The target is the enamine deaminase RidA (YjgF/YER057c/UK114 family) from Micrococcales.

Target sequence: MSAGVRRVPEESNGALSSSVTVIGETAYTTVIPLDAEGRLVEGITAQSEAVIDALEVDLAAVGAGLADIAHLTIYLRDLAEHRPAFNEVYARRFGDRVPVRCAVGVAELARPTMLVELTAIAAVPRG

Starting nanobody, numbered sequentially: QVQLQESGGGLVQAGGSLRLSCAASGNTEELRAMGWYRQAPGKEREFVAAIARGGKTNYADSVKGRFTISRDNAKNTVYLQMNSLKPEDTAVYYCASFSRKYWGQGTQVTVSS

Predicted starting complex, target first:
């Protein structure tokens, strides 16, 4: 087992990505916009909701929430087209407790109609 | 504002099952990811399970395979099906939103050996 990195869950069981990892009091996660059946949700607004929901679910496993995110990287296809709708969802979901963030336009994401992917670095609250 | 009310706790023998419910009322359009935490006497509150509005779930390792979280968005209700219960599962179980903005009052689960 690796010293210094905790995985939640502990085993990937064949998956290429852990859901959440922790070093000390810092958690790391990345999310894509899937529904309960693992299918890609359609459209930028629905995908924005899905990825933020997925952040909440991943962070809950380590006792954290959106307000504990210190840094958020936002990958968007067709940045100029899609950033306004993503920002509308983001502003509503994060309110006044926002992370440092970086929004980047990308040529492709892992699935053909995937428009957004997020990666987050969050504090693990003592608790 | 949103109110969360848990129900379904009680006393059960080890190996038994319970189903907890969390009914949400009020301005429930604010609710997205929901879940369950628990706190045993003298211990810190710990994560049990979470479910997104779209249905993605996550579980603590200690309950994986034994507990199932689900939700009925039409009823604004989240459920926790707890199977193969152990004395170590004894705790007060709290329903929560994951922003930690809304918490229920808690429901006691006691698992006797």

All structures and outcomes here are computed predictions, not laboratory measurements.

## Variant 1: T57G

The binder's T57, in CDR2, only grazes target V57. What happens when it becomes glycine?

The modelled interface deteriorates sharply, and no reliable pose emerges. So faint a contact hardly explains this; glycine may make CDR2 too flexible. The starting design remains the incumbent, the best so far.

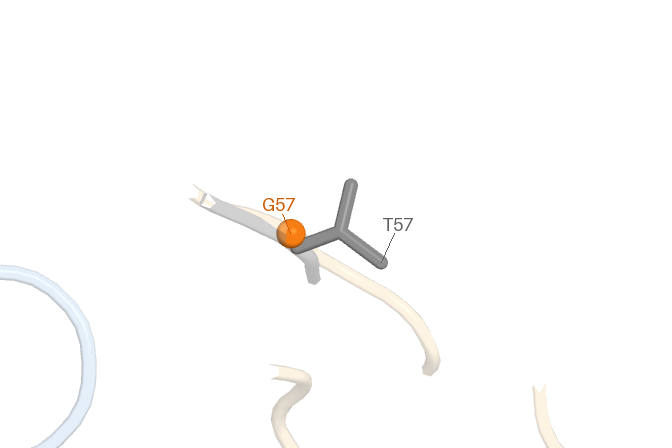
Binder T57G, with no target residue near enough to draw; close-ups show old side chains in gray, new ones in orange and target residues in blue. In every panel, a dashed line is a polar contact in that particular model; the text follows the consensus of the predictions, so the two can differ.

## Variant 2: K56L

In CDR2, K56 packs against target A54 and forms a salt bridge with target D58. How does leucine fare?

The modelled interaction gets stronger, and K56L is carried forward. Leucine keeps the A54 contact without the bridge. The binder's N58 now meets target V57, while its R100 loses target G63. Nonpolar packing probably matters more here than charge.

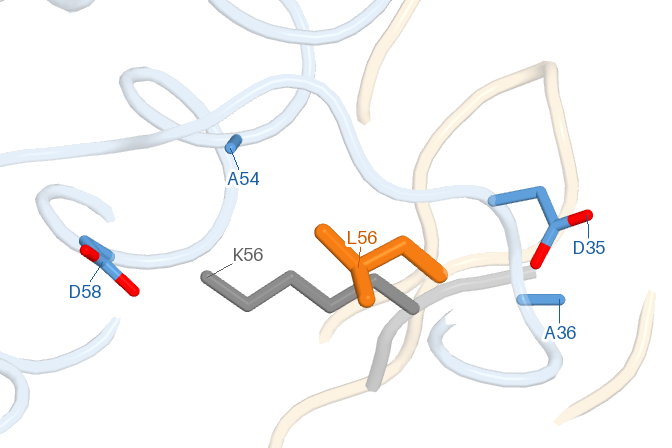
K56L with target D35, A36, A54 and D58.

## Variant 3: T57S

What if the binder's T57, still just brushing target V57, becomes serine?

The modelled interface is about as good as before, so the incumbent stays. Serine also brushes V57, though the binder's N58 loses its contact there. Given the glycine result, a small side chain may be enough to steady CDR2.

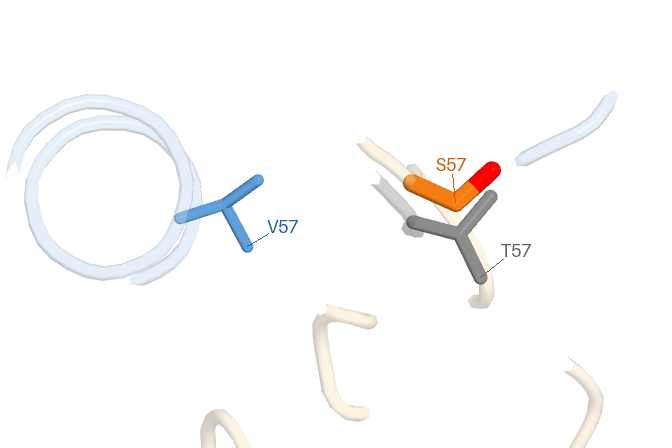
T57S with target V57.

## Variant 4: L56F

The incumbent's L56 rests against target A54. What does phenylalanine do in its place?

The modelled interaction gets much weaker, and leucine stays. The ring reaches both A54 and V57, but binder Y37 loses target G63 and binder N58 loses V57. Its bulk may displace the rest of the binder.

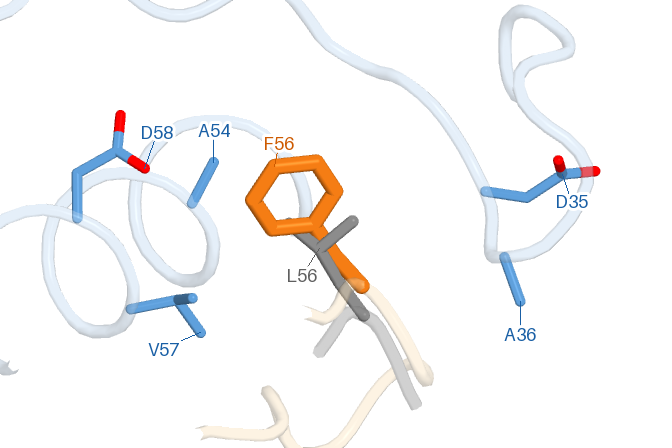
L56F with target D35, A36, A54, V57 and D58.

## Variant 5: K101R

In CDR3, K101 forms a salt bridge with target D68. Does arginine change anything?

The modelled interaction holds roughly level, and the swap is not kept. Arginine finds no lasting target contact, which suggests that this bridge contributes little.

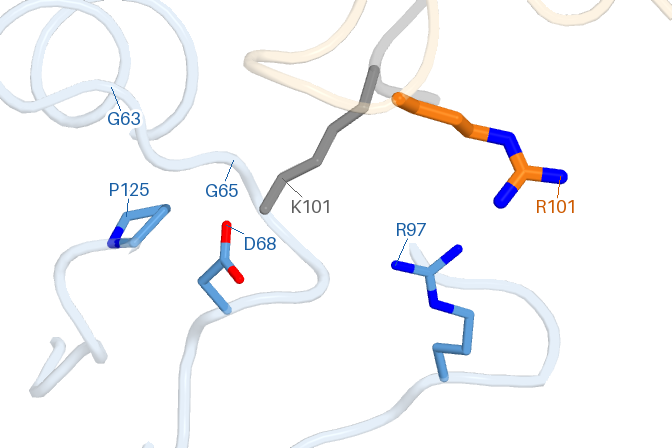
K101R with target G63, G65, D68, R97 and P125.

## Variant 6: N58K

The binder's N58, in CDR2, lies against target V57. What follows from a swap to lysine?

The modelled interface improves, and N58K joins the incumbent. Lysine packs against target V57, D58 and A61, hydrogen-bonds to S19 and forms a salt bridge with D58. Its long carbon chain probably suits the helix surface while its charged tip reaches polar partners.

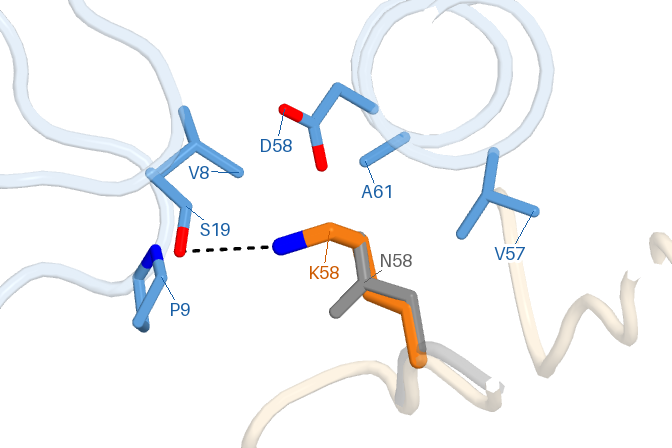
N58K with target V8, P9, S19, V57, D58 and A61.

## Variant 7: K58L/F98W

Binder K58 holds those contacts, and F98, in CDR3, rests on target A60. How do leucine and tryptophan fare together?

The modelled interface deteriorates greatly, so neither is kept. Leucine touches target S19, V57 and A61 but loses the hydrogen bond and salt bridge. Tryptophan packs against target E56, L59 and A60 and hydrogen-bonds to the backbone of E56 and A64. Lost polar bonds or added bulk could be responsible; the pairing leaves this open.

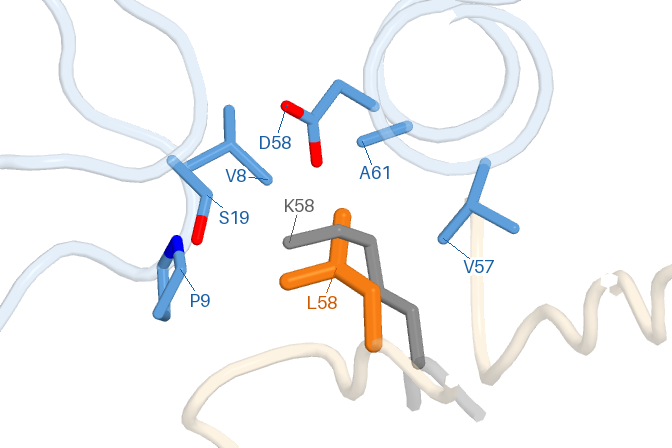
The K58L swap with target V8, P9, S19, V57, D58 and A61.

## Variant 8: L56F

With K58 now in place, binder L56 still contacts target A54. How does phenylalanine do in this setting?

Again the modelled interaction gets weaker, and the incumbent stands. The ring meets target V57 but gives up A54, suggesting a poorer fit than leucine's.

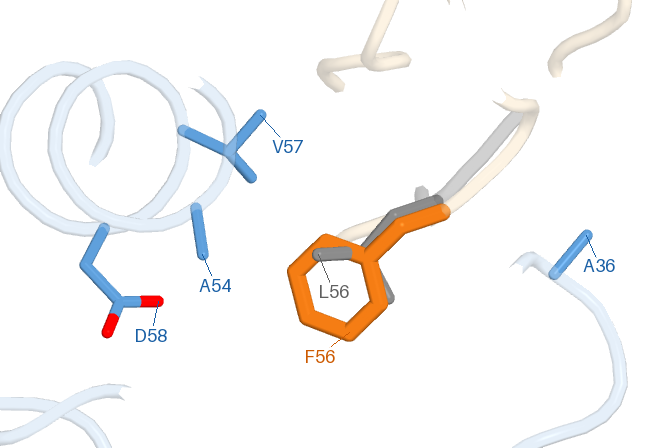
L56F with target A36, A54, V57 and D58.

## Variant 9: A50K

The binder's A50, in CDR2, sits against target V57. What is the effect of lysine here?

The modelled interface deteriorates severely, with no dependable pose, so alanine stays. A long, charged side chain probably cannot fit where a methyl group meets the target's valine.

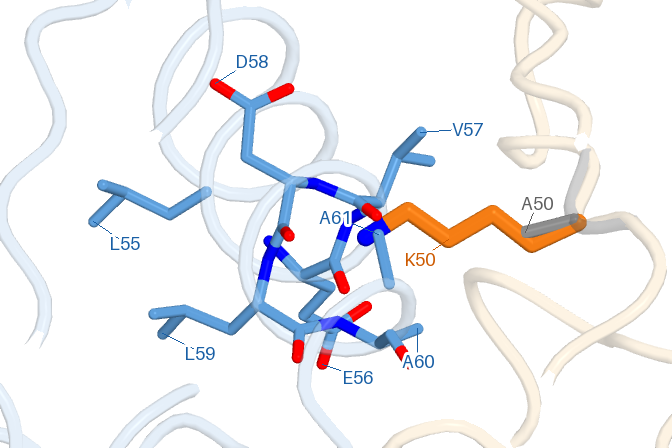
A50K, laid onto the earlier design's pose, with target L55 through A61.

## Variant 10: A52F

Also in CDR2, A52 lightly touches target D53 and V57. What comes of phenylalanine?

The modelled interaction gets far weaker, and the swap is dropped. No trustworthy pose is found, perhaps because the gap beside the target helix is too narrow for a ring.

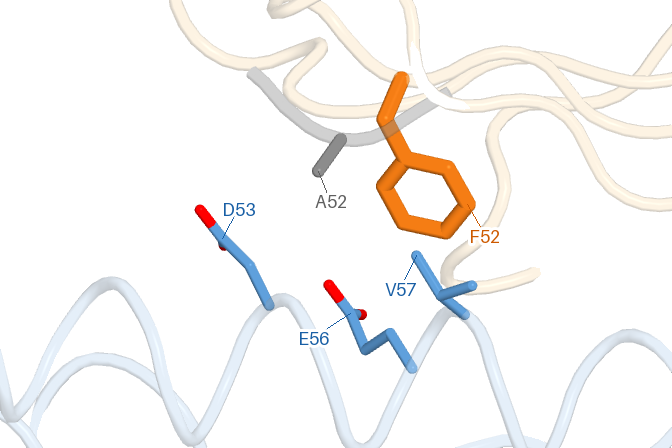
A52F with target D53, E56 and V57.

## Variant 11: F98K

Binder F98 leans on target A60. How does the interface respond to lysine?

A large deterioration of the modelled interface follows, leaving the incumbent unchanged. Lysine makes no stable target contact, although binder R100 regains target G63. A charged tip is probably a poor partner for nonpolar A60.

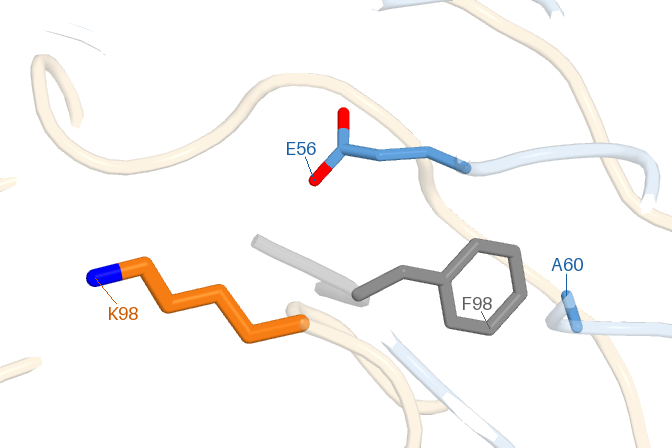
F98K with target E56 and A60.

## Variant 12: R32N/F98T

In CDR1, R32 forms salt bridges with target E49 and D53 but lies against the like-charged R93. Binder F98 still rests on target A60. What do asparagine and threonine bring?

The modelled interaction gets stronger, and both swaps are carried forward. Asparagine only skims target E56 and R93, while threonine keeps the A60 contact. The pose shifts: binder G54 gains a backbone hydrogen bond to target D53, L56 reaches target V57, and R100 hydrogen-bonds to the backbone of target G63. Binder Y37 loses its bond to the A60 backbone. Less repulsion or less bulk may allow the new fit, but neither swap can be credited alone.

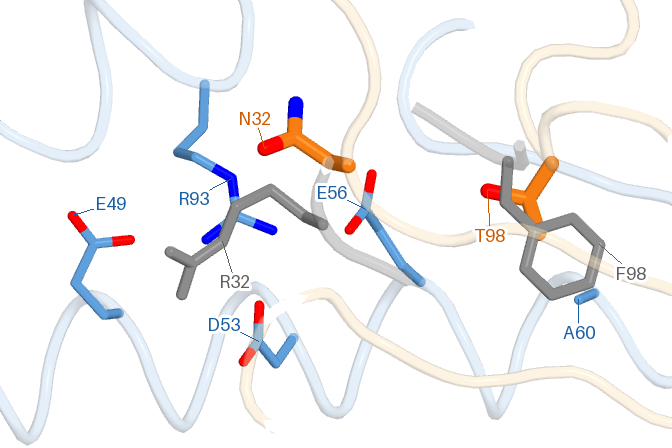
R32N/F98T with target E49, D53, E56, A60 and R93.

## Variant 13: G54S

The binder's G54, in CDR2, has that backbone hydrogen bond to target D53. What does serine make of the position?

The modelled interface is essentially unchanged, and glycine stays. Serine also hydrogen-bonds to D53, apparently trading one bond for a comparable one.

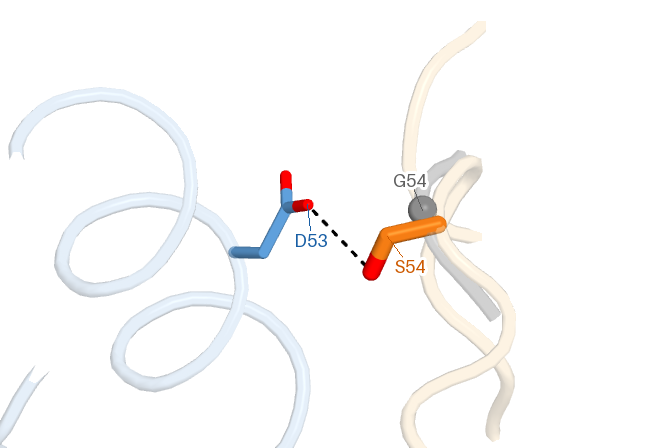
G54S with target D53.

## Variant 14: L56H

Binder L56 now packs against target A54 and V57. How does histidine compare?

The modelled interaction gets weaker, so leucine remains. Histidine keeps both contacts, adds target D35, A50 and D53, and hydrogen-bonds to the backbone of L34. Despite its wider reach, a rigid, polar ring may suit this nonpolar patch less well.

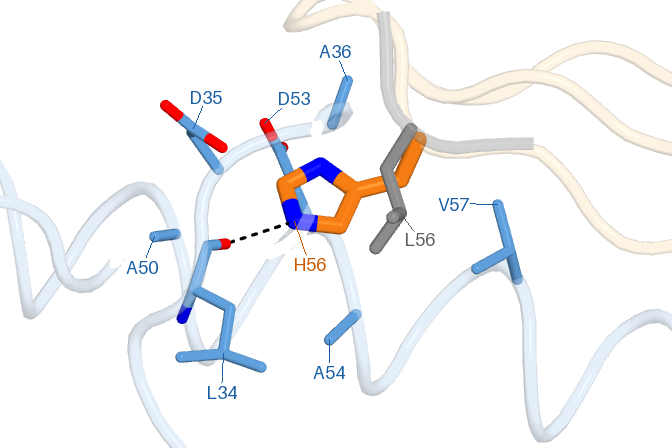
L56H with target L34, D35, A36, A50, D53, A54 and V57.

## Variant 15: N32Y

Binder N32 makes only glancing contact with target E56 and R93. What happens with tyrosine?

The modelled interface improves, and N32Y enters the incumbent. Tyrosine hydrogen-bonds to target R92 and packs against R93, probably reaching farther than asparagine without the repulsion that arginine brought. The gain comes even though binder D61 now sits near the like-charged target E10.

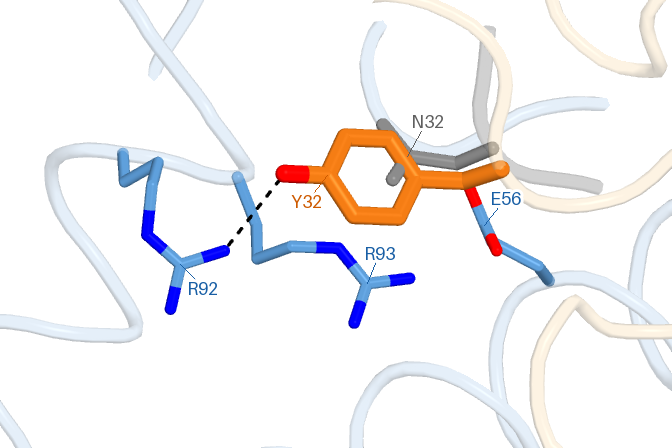
N32Y with target E56, R92 and R93.

## Variant 16: A33S/L56F

In CDR1, A33 packs against target E56 and makes a backbone hydrogen bond to it, while binder L56 covers target A54 and V57. How do serine and phenylalanine fare together?

The modelled interaction gets weaker, and neither swap is kept. Both positions retain their contacts, and serine adds a hydrogen bond to E56, so the contacts do not explain the decline. Earlier variants cast suspicion on phenylalanine, but serine is never tested alone.

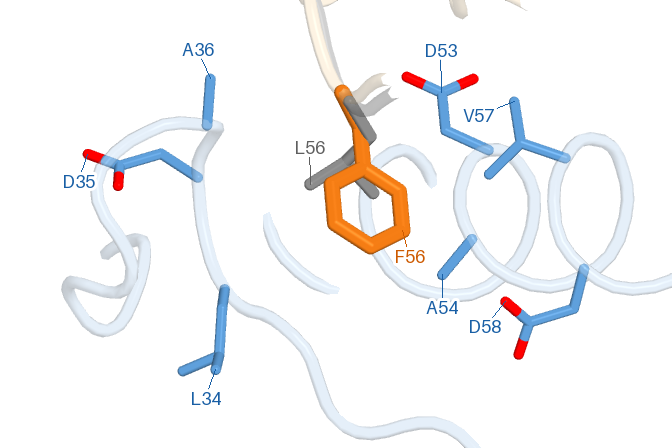
The L56F swap with target L34, D35, A36, D53, A54, V57 and D58.

## What this target wants

The best design overall is variant 15, which carries R32Y/K56L/N58K/F98T. Its modelled interface is far better than the starting one and is predicted with confidence.

Final sequence: QVQLQESGGGLVQAGGSLRLSCAASGNTEELYAMGWYRQAPGKEREFVAAIARGGLTKYADSVKGRFTISRDNAKNTVYLQMNSLKPEDTAVYYCASTSRKYWGQGTQVTVSS

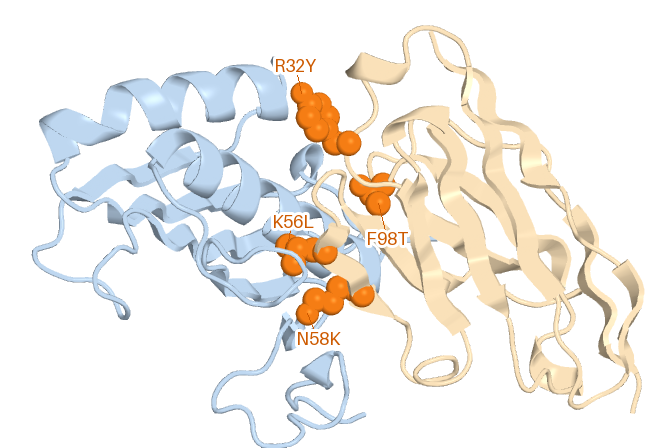
The final complex, with the target pale blue, the binder pale orange and side chains that differ from the start as orange spheres.

The predictions favor a binder fitted closely to the target's helical face from D53 to A61. At binder position 56, they prefer leucine against target A54 and V57. At 58, they prefer lysine, which lies along target V57 and reaches D58 and S19. At 32, they prefer an uncharged tyrosine beside target R92 and R93. At 98, threonine suffices to cover target A60, though it is tested only alongside another swap.

Supporting contacts come from binder A33 on target E56, F47 on A60 and A61, A52 and G54 on D53, D61 on P9 and E10, and R100 on G63, D68 and P125.

The predictions disfavor phenylalanine or histidine at binder position 56, glycine at 57, lysine at 50 or 98, and phenylalanine at 52. Throughout, side chains that match the local space and polarity appear to count for more than extra contacts do.